The binder covered a surface made mostly of β-strands, with loops at its edges, on a calcium-mediated lectin domain-containing protein from an unclassified Photorhabdus. Hydrophobic and aromatic side chains lay across these strands, with charged and polar ones around them.

Target sequence, possibly one domain of the full protein: MIKYKIINHHLISSVDPNVLGSDINIKCRGACGINNTGKHCFQLPQSIRFGLTAYVNSDVHQQTINVYIDDRLVDTLTGKGISHITDVKTYTSGTGKVCIEIIGEGKPCKLRYAYNTLETKPGSAIIGANNGSNDNYDDSVVVLNWPLS

Starting design, a 65-residue minibinder: MSKPNLSKEELKDELRQIRIGIREEMEIFKEQYDNLDKEDQKVMKRLLKIMEKIADQLLEMAEAI

Structure prediction before any mutation:
């Protein structure tokens, strides 16, 4: 456990959530949550290379992962099966709006996400998808990481 | 965007870079873990286990090239 993290967590719990930048070294305030629409958007730095790793964990429901950069569909990834990577991709972030939509058997998935927006650290985001089969949010998982060299 | 035409060594290096980034990301999310309520902790614990599997598979992929 990192001592710095514990101190910063305590301070953040007492800070107005609208005070941007007062907590830039501690954690990603408001960056974790649920998205029941099946499409979640992250703001990455503009003009950077980022990695996307797609993982599937359902042998019942095919997972479809749509990748949008600047509101344009740039890729559609599909996969089915247990516990394996289906795709490893690299993209440039354009203006930084990167959205991931996950569809299982034609239906939008419920998503849980987390990401780090601190400019002084490598960027990271994860989405877990729930196709309605259980509450593990692991029917597919998408990981974003930036910057790549 | 499709994959670029990378040499074998460039592709190996790209996979290794992505794996390193994922392991750093795991540490960031572990730092956030105690801030989550119990239901979110359960999901994050599962996602962290999956990130470990992803990192292992990326290494296997890079070694197989």
């Amino acid at each position: 456990m990192i001592k710095y993290k514990i101190i910063n967590h305590h301070l953040i719990s007492s800070v107005d959530p609208n005070v941007l930048g007062s907590d830039i070294n501690i954690k990603c305030r408001g960056a974790c949550g649920i998205n029941n629409t099946g499409k979640h958007c992250f703001q990455l730095p503009q003009s950077i290379r980022f990695g996307l790793t797609a993982y599937v964990n359902s042998d019942v429901h095919q997972q479809t992962i749509n990748v949008y950069i600047d509101d344009r569909l740039v890729d559609t990834l599909t996969g089915k099966g247990i516990s394996h990577i289906t795709d490893v991709k690299t993209y440039t972030s354009g203006t930084g709006k990167v959205c991931i939509e996950i569809i299982g058997e034609g239906k939008p998935c419920k998503l849980r996400y987390a990401y780090n927006t601190l400019e002084t650290k490598p960027g990271s985001a994860i989405i877990g998808a729930n196709n309605g089969s259980n509450d593990n949010y692991d029917d597919s998982v998408v990981v974003l990481n930036w910057p790549l060299s | 965007m499709s994959k670029p035409n990378l040499s074998k060594e460039e592709l190996k290096d790209e996979l290794r870079q992505i794996r390193i980034g994922i392991r750093e990301e795991m540490e960031i999310f572990k730092e956030q873990y105690d801030n989550l309520d119990k239901e979110d902790q359960k999901v994050m614990k599962r996602l962290l286990k999956i990130m470990e599997k992803i990192a292992d598979q990326l290494l296997e992929m890079a070694e197989a090239i």

The binder laid two helices on this surface. The first reached the target's Arg49, Val143 and Leu148, while the second ran from the target's Arg112 and Asp138 past Ile126 and Tyr55 to Ile85 and Val88. Each design made one change to the current lead, initially the starting design, and was compared with it. All structures and binding outcomes were a model's predictions, not measurements.

## Design 1: Arg46Met

Arg46, on the binder's second helix, lay against the target's Asp138 and formed a salt bridge with it. Changing it to methionine was predicted to impair binding greatly. Met46 found no lasting partner, and the binder shifted on the target, although its Glu25 gained a hydrogen bond to the target's Asn116. Methionine is long and flexible but uncharged, so losing the charge pair was the likely cost.

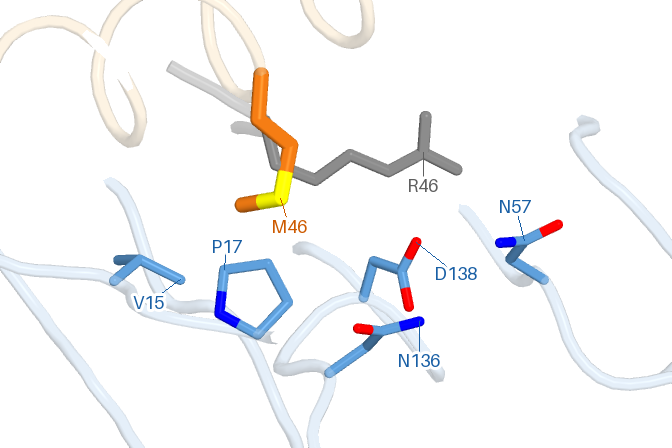
Arg46Met is shown near the target's Asn57, Asn136 and Asp138, with the old side chain in gray, the new one in orange and target residues in blue. Only one of the repeated predictions is pictured each time, with dashes for its possible hydrogen bonds; the description keeps to bonds found in a majority of the models.

## Design 2: Ala55Val

The binder's Ala55, also on the second helix, had no steady contact with the target. With valine there, the design was a better predicted binder and became the current lead. Val55 made no steady contact either, so the contacts did not explain the gain. A larger hydrophobic side chain may have improved packing within the binder.

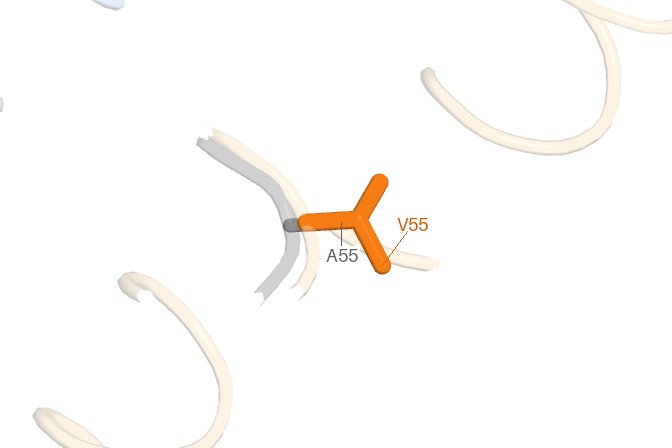
Ala55Val is shown with no target residue close enough to draw.

## Design 3: Arg46Tyr

In the current lead, the binder's Arg46 touched the target's Asn136 as well as forming its salt bridge with Asp138. Tyrosine in its place was predicted to diminish binding sharply, and arginine stayed. Tyr46 still touched both target residues and even made a hydrogen bond to Asp138. Together with the methionine result, this suggested that the site needed a positive charge, for which neither bulk nor a neutral hydrogen bond could substitute.

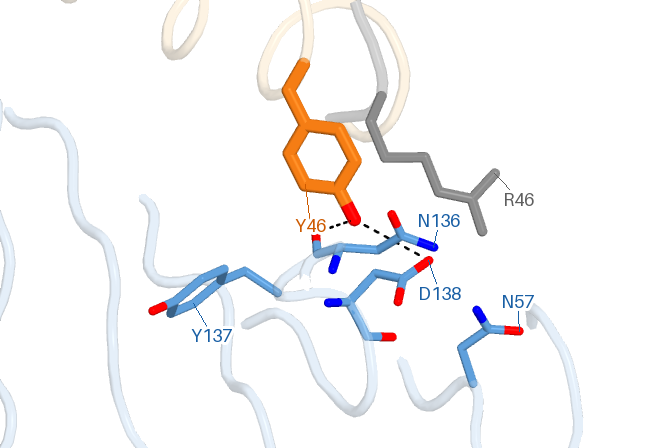
Arg46Tyr is shown near the target's Asn57, Asn136, Tyr137 and Asp138.

## Design 4: Met61Phe

Near the end of the binder's second helix, Met61 rested on the target's Ile85 and Val88. The change to phenylalanine gave a poorer predicted binder and was dropped. Phe61 held no steady contact, and the binder's Leu15 and Leu58 both lost Val88, although its Glu25 gained the target's Ala125 and Ile126. A rigid ring probably could not settle into this hydrophobic cluster as flexible methionine had.

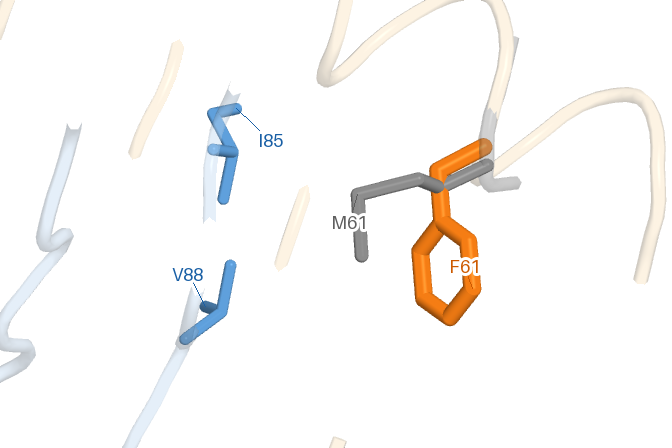
Met61Phe is shown beside the target's Ile85 and Val88.

## Design 5: Leu36Tyr

Leu36, in the loop joining the binder's helices, touched the target's Cys32. Replacing it with tyrosine left predicted binding about the same, so leucine remained. Tyr36 touched the same cysteine, suggesting that this peripheral site had room for a ring but offered it nothing extra.

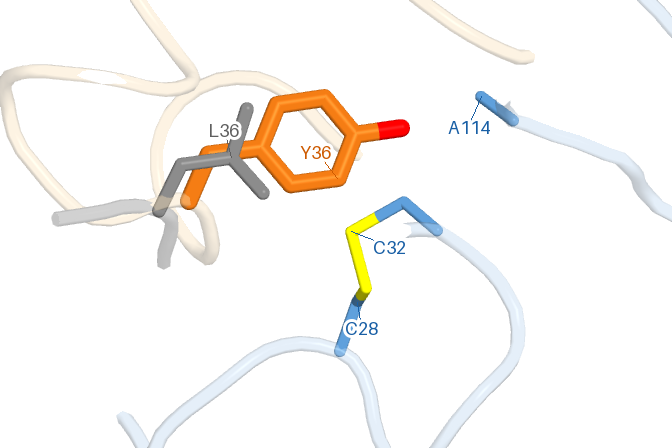
Leu36Tyr is shown near the target's Cys28, Cys32 and Ala114.

## Design 6: Glu31Ile

Glu31, on the binder's first helix, had formed a salt bridge with the target's Lys121 in the starting design but had no steady partner in the current lead. Isoleucine here made no appreciable difference to predicted binding and was not kept. Ile31 did reach the target's Tyr4, but this hydrophobic contact at the rim apparently added little.

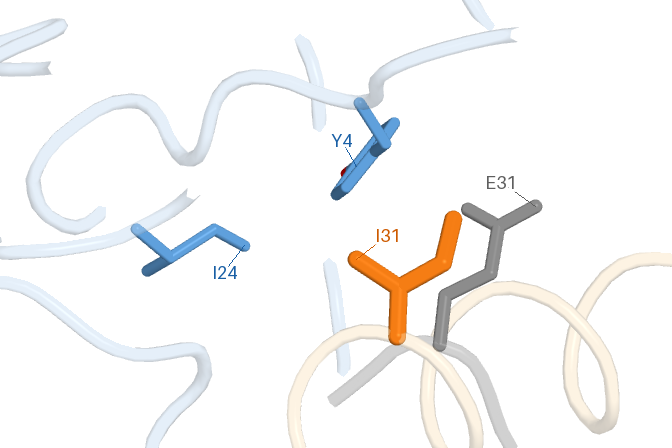
Glu31Ile is shown near the target's Tyr4 and Ile24.

## Design 7: Leu47Phe

Leu47, midway along the binder's second helix, lay against the target's Ile126. Phenylalanine at this position was predicted to boost binding, and the design became the current lead, carrying Val55 with it.

Phe47 kept Ile126 and also reached the target's Arg112, Tyr113 and Gly128. The binder's first helix gained contacts too: Ile22 with the target's Asn145, Glu25 with Gly123, and Phe29 with Asn116. Glycine has no side chain and can leave a hollow on a strand, so the broad ring probably filled space that leucine had left open.

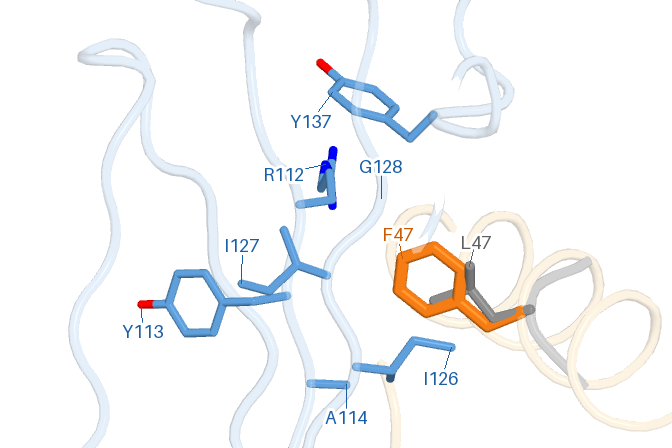
Leu47Phe is shown among target residues including Arg112, Tyr113, Ile126 and Gly128.

## Design 8: Leu15Phe

On the binder's first helix, Leu15 touched the target's Val88. With phenylalanine instead, predicted binding was essentially unchanged, and the current lead stood. Phe15 kept that contact, while the binder's Met61 lost Val88 and its Ile22 lost the target's Asn145. The ring seemed to fit, but perhaps only by displacing a neighbor from the same patch.

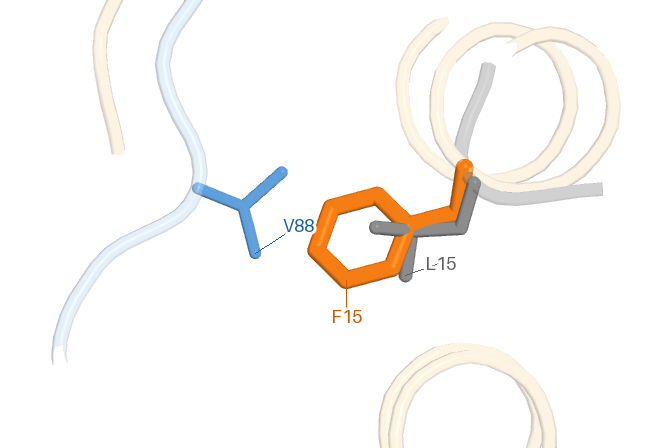
Leu15Phe is shown beside the target's Val88.

## Design 9: Ile50Val

Ile50, on the binder's second helix, sat against the target's Tyr55, Asp138 and Val141. Shortening it to valine was predicted neither to improve nor to impair binding appreciably, and isoleucine was retained. Val50 kept Tyr55 and Val141 but no longer reached Asp138. The binder moved, trading some contacts elsewhere for others, including one between its Arg46 and the target's Asn136. The hydrophobic contacts, which valine preserved, were probably this position's main contribution.

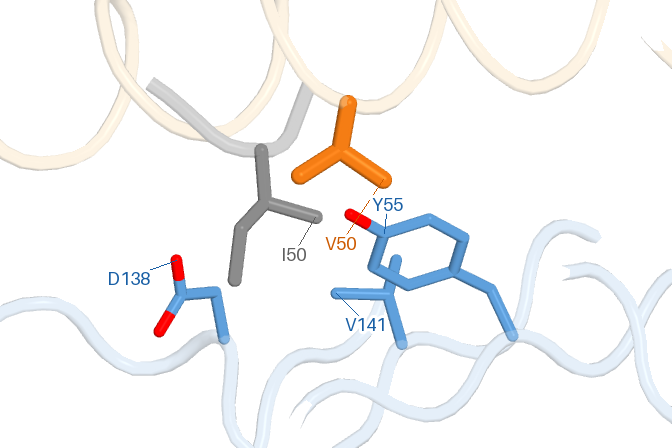
Ile50Val is shown near the target's Tyr55, Asp138 and Val141.

## Design 10: Ile20Glu

The binder's Ile20, on the first helix, made no lasting contact with the target. Glutamate there produced neither a better nor a poorer predicted binder and was not carried forward. Glu20 also stayed clear of the target, though the binder's Glu25 gained a hydrogen bond to the target's Ser124. The charge was probably tolerated because it lay outside the interface.

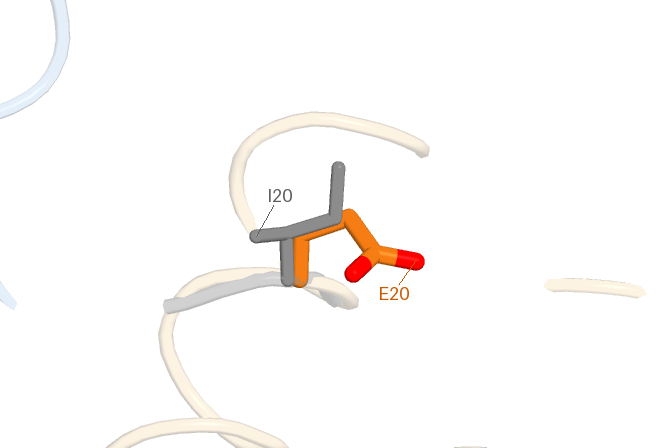
Ile20Glu is shown with no target residue near enough to appear.

## Design 11: Ile54Thr

Ile54, on the binder's second helix, nestled among the target's Thr53, Tyr55 and Ile85. The change to threonine was predicted to impair binding severely and was discarded. Thr54 kept Thr53 and Ile85 but lost Tyr55, and new contacts elsewhere, including the binder's Lys53 against that tyrosine, did not compensate. Threonine branches like isoleucine but is smaller and carries a hydroxyl, so it likely left a gap and put a polar group in a largely hydrophobic site.

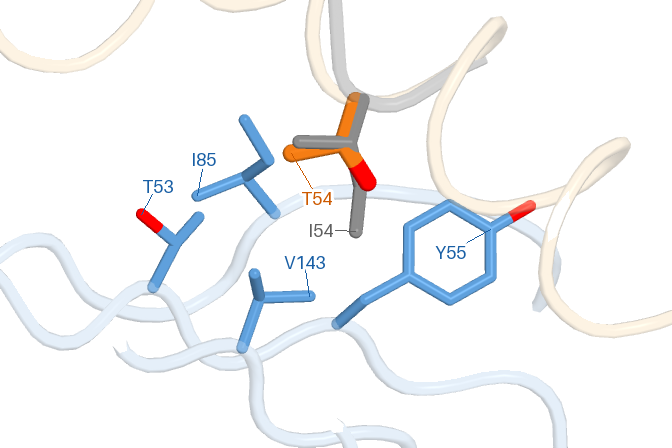
Ile54Thr is shown among the target's Thr53, Tyr55, Ile85 and Val143.

## Design 12: Ile28Glu

Late in the binder's first helix, Ile28 touched the target's Asn116. Predicted binding held roughly steady when it became glutamate, and the current lead did not change. Glu28 still touched Asn116, and the binder's Phe29 gained the target's Ser124. This contact with a polar loop residue apparently did not require a hydrophobic side chain.

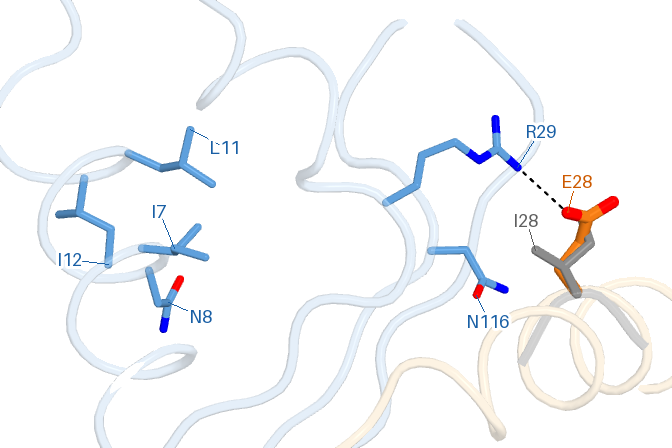
Ile28Glu is shown near target residues including Asn8, Arg29 and Asn116.

## Design 13: Asp40Tyr

Asp40, early in the binder's second helix, touched the target's Cys32 and formed a salt bridge with Arg112. Tyrosine here was predicted to diminish binding, so aspartate stayed. Tyr40 lay against the target's Cys28, Cys32 and Gly33 and made a hydrogen bond to the Gly33 backbone, but the salt bridge was gone. The binder's Ile22 and Leu36 also lost their hold on the target's Asn145 and Cys32, respectively. As at binder position 46, a charge pair seemed worth more than a neutral ring's contacts.

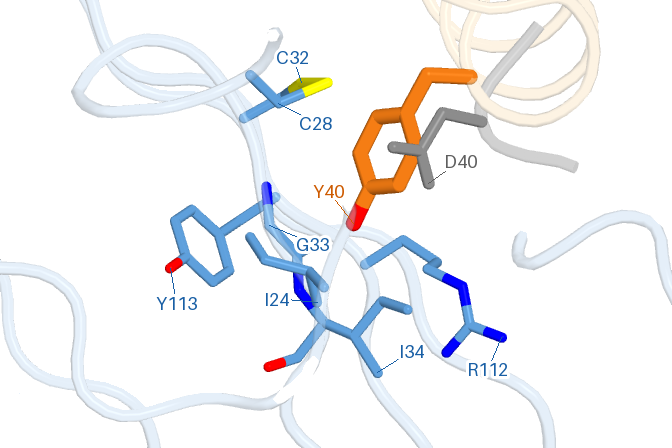
Asp40Tyr is shown near target residues including Cys28, Cys32, Gly33 and Arg112.

## Design 14: Ile18Val

Ile18, on the binder's first helix, touched the target's Gly51 and Leu148, and its backbone made a hydrogen bond to Asn145. Valine had little effect on predicted binding and was not adopted. Val18 retained only Leu148, while the binder's Glu25 gained a hydrogen bond to the target's Ser124 and its Leu36 lost Cys32. Hydrophobic contact with Leu148 may have been enough at this position.

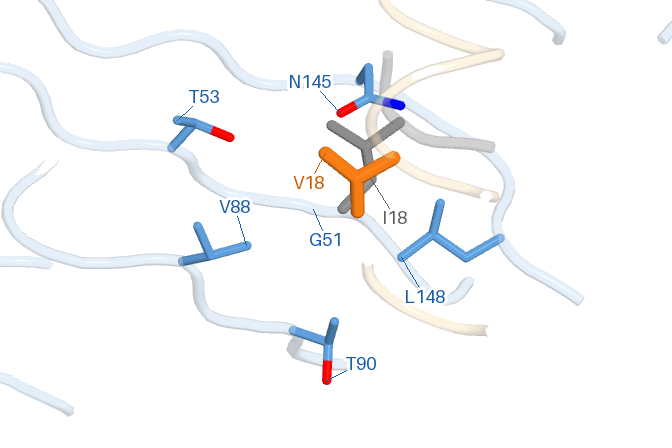
Ile18Val is shown near target residues including Gly51, Asn145 and Leu148.

## Design 15: Phe47Pro

The binder's Phe47 spanned the target's Arg112, Tyr113, Ile126 and Gly128. With proline, the design was a far poorer predicted binder, and phenylalanine remained. Pro47 touched only Ile126, the binder settled differently, and its Asp40 lost the salt bridge to the target's Arg112. Leucine had also touched only Ile126, so lost ring contacts were probably just part of the cost. Proline cannot donate a backbone hydrogen bond and may have distorted the helix.

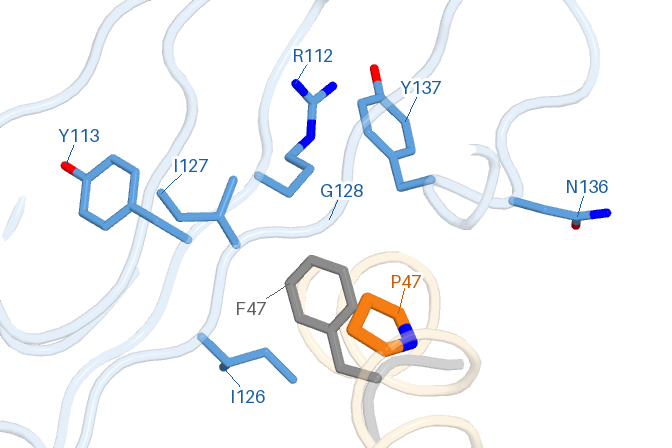
Phe47Pro is shown among target residues including Arg112, Tyr113, Ile126 and Gly128.

## Design 16: Leu58Ala

Leu58, on the binder's second helix, pressed against the target's Ile85 and Val88. Trimming it to alanine was predicted to diminish binding greatly, and the change was not kept. Ala58 only grazed Ile85. The binder shifted, and despite some new contacts, its Ile18, Ile22 and Glu25 lost the target's Leu148, Asn145 and Gly123, respectively. Leucine's bulk probably both filled this hydrophobic patch and helped seat the first helix.

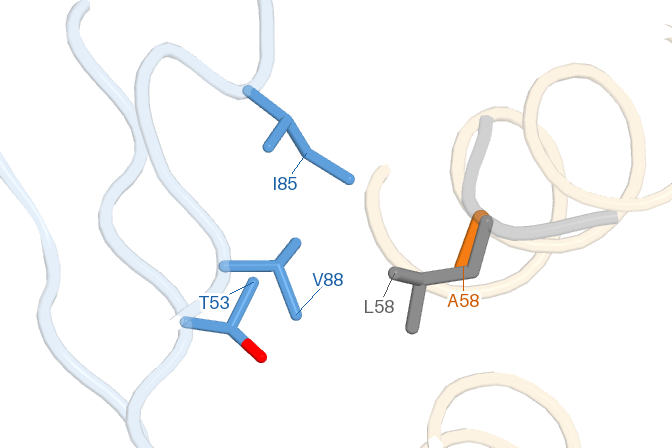
Leu58Ala is shown near the target's Thr53, Ile85 and Val88.

## The overall best design

The best was design 7, carrying Ala55Val and Leu47Phe. It was a far better predicted binder than the starting design, and its interface was modelled with confidence.

Final sequence: MSKPNLSKEELKDELRQIRIGIREEMEIFKEQYDNLDKEDQKVMKRFLKIMEKIVDQLLEMAEAI

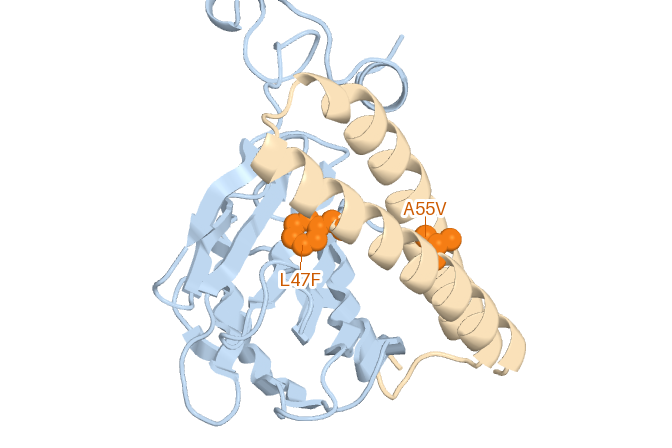
The whole final complex is shown with the target in pale blue, the binder in pale orange and the side chains that differ from the start as orange spheres.

## What this target wanted

The predictions favored a hydrophobic ridge along the binder's second helix. It had phenylalanine at position 47 over the target's Ile126 and Gly128, isoleucine at 54 against the target's Thr53, Tyr55 and Ile85, and leucine at 58 with flexible methionine at 61 over the target's Ile85 and Val88. They also favored complementary charges, with the binder's Arg46 facing the target's Asp138 and its Asp40 facing Arg112. Valine was preferred to alanine at binder position 55, for no reason visible at the interface.

Binder positions 15, 18, 20, 28, 31, 36 and 50 tolerated the one change tried at each, without a predicted gain. The predictions argued against neutralizing either charged anchor, shrinking position 58, making 54 smaller and polar, putting a ring at 61, or placing proline in the helix at 47.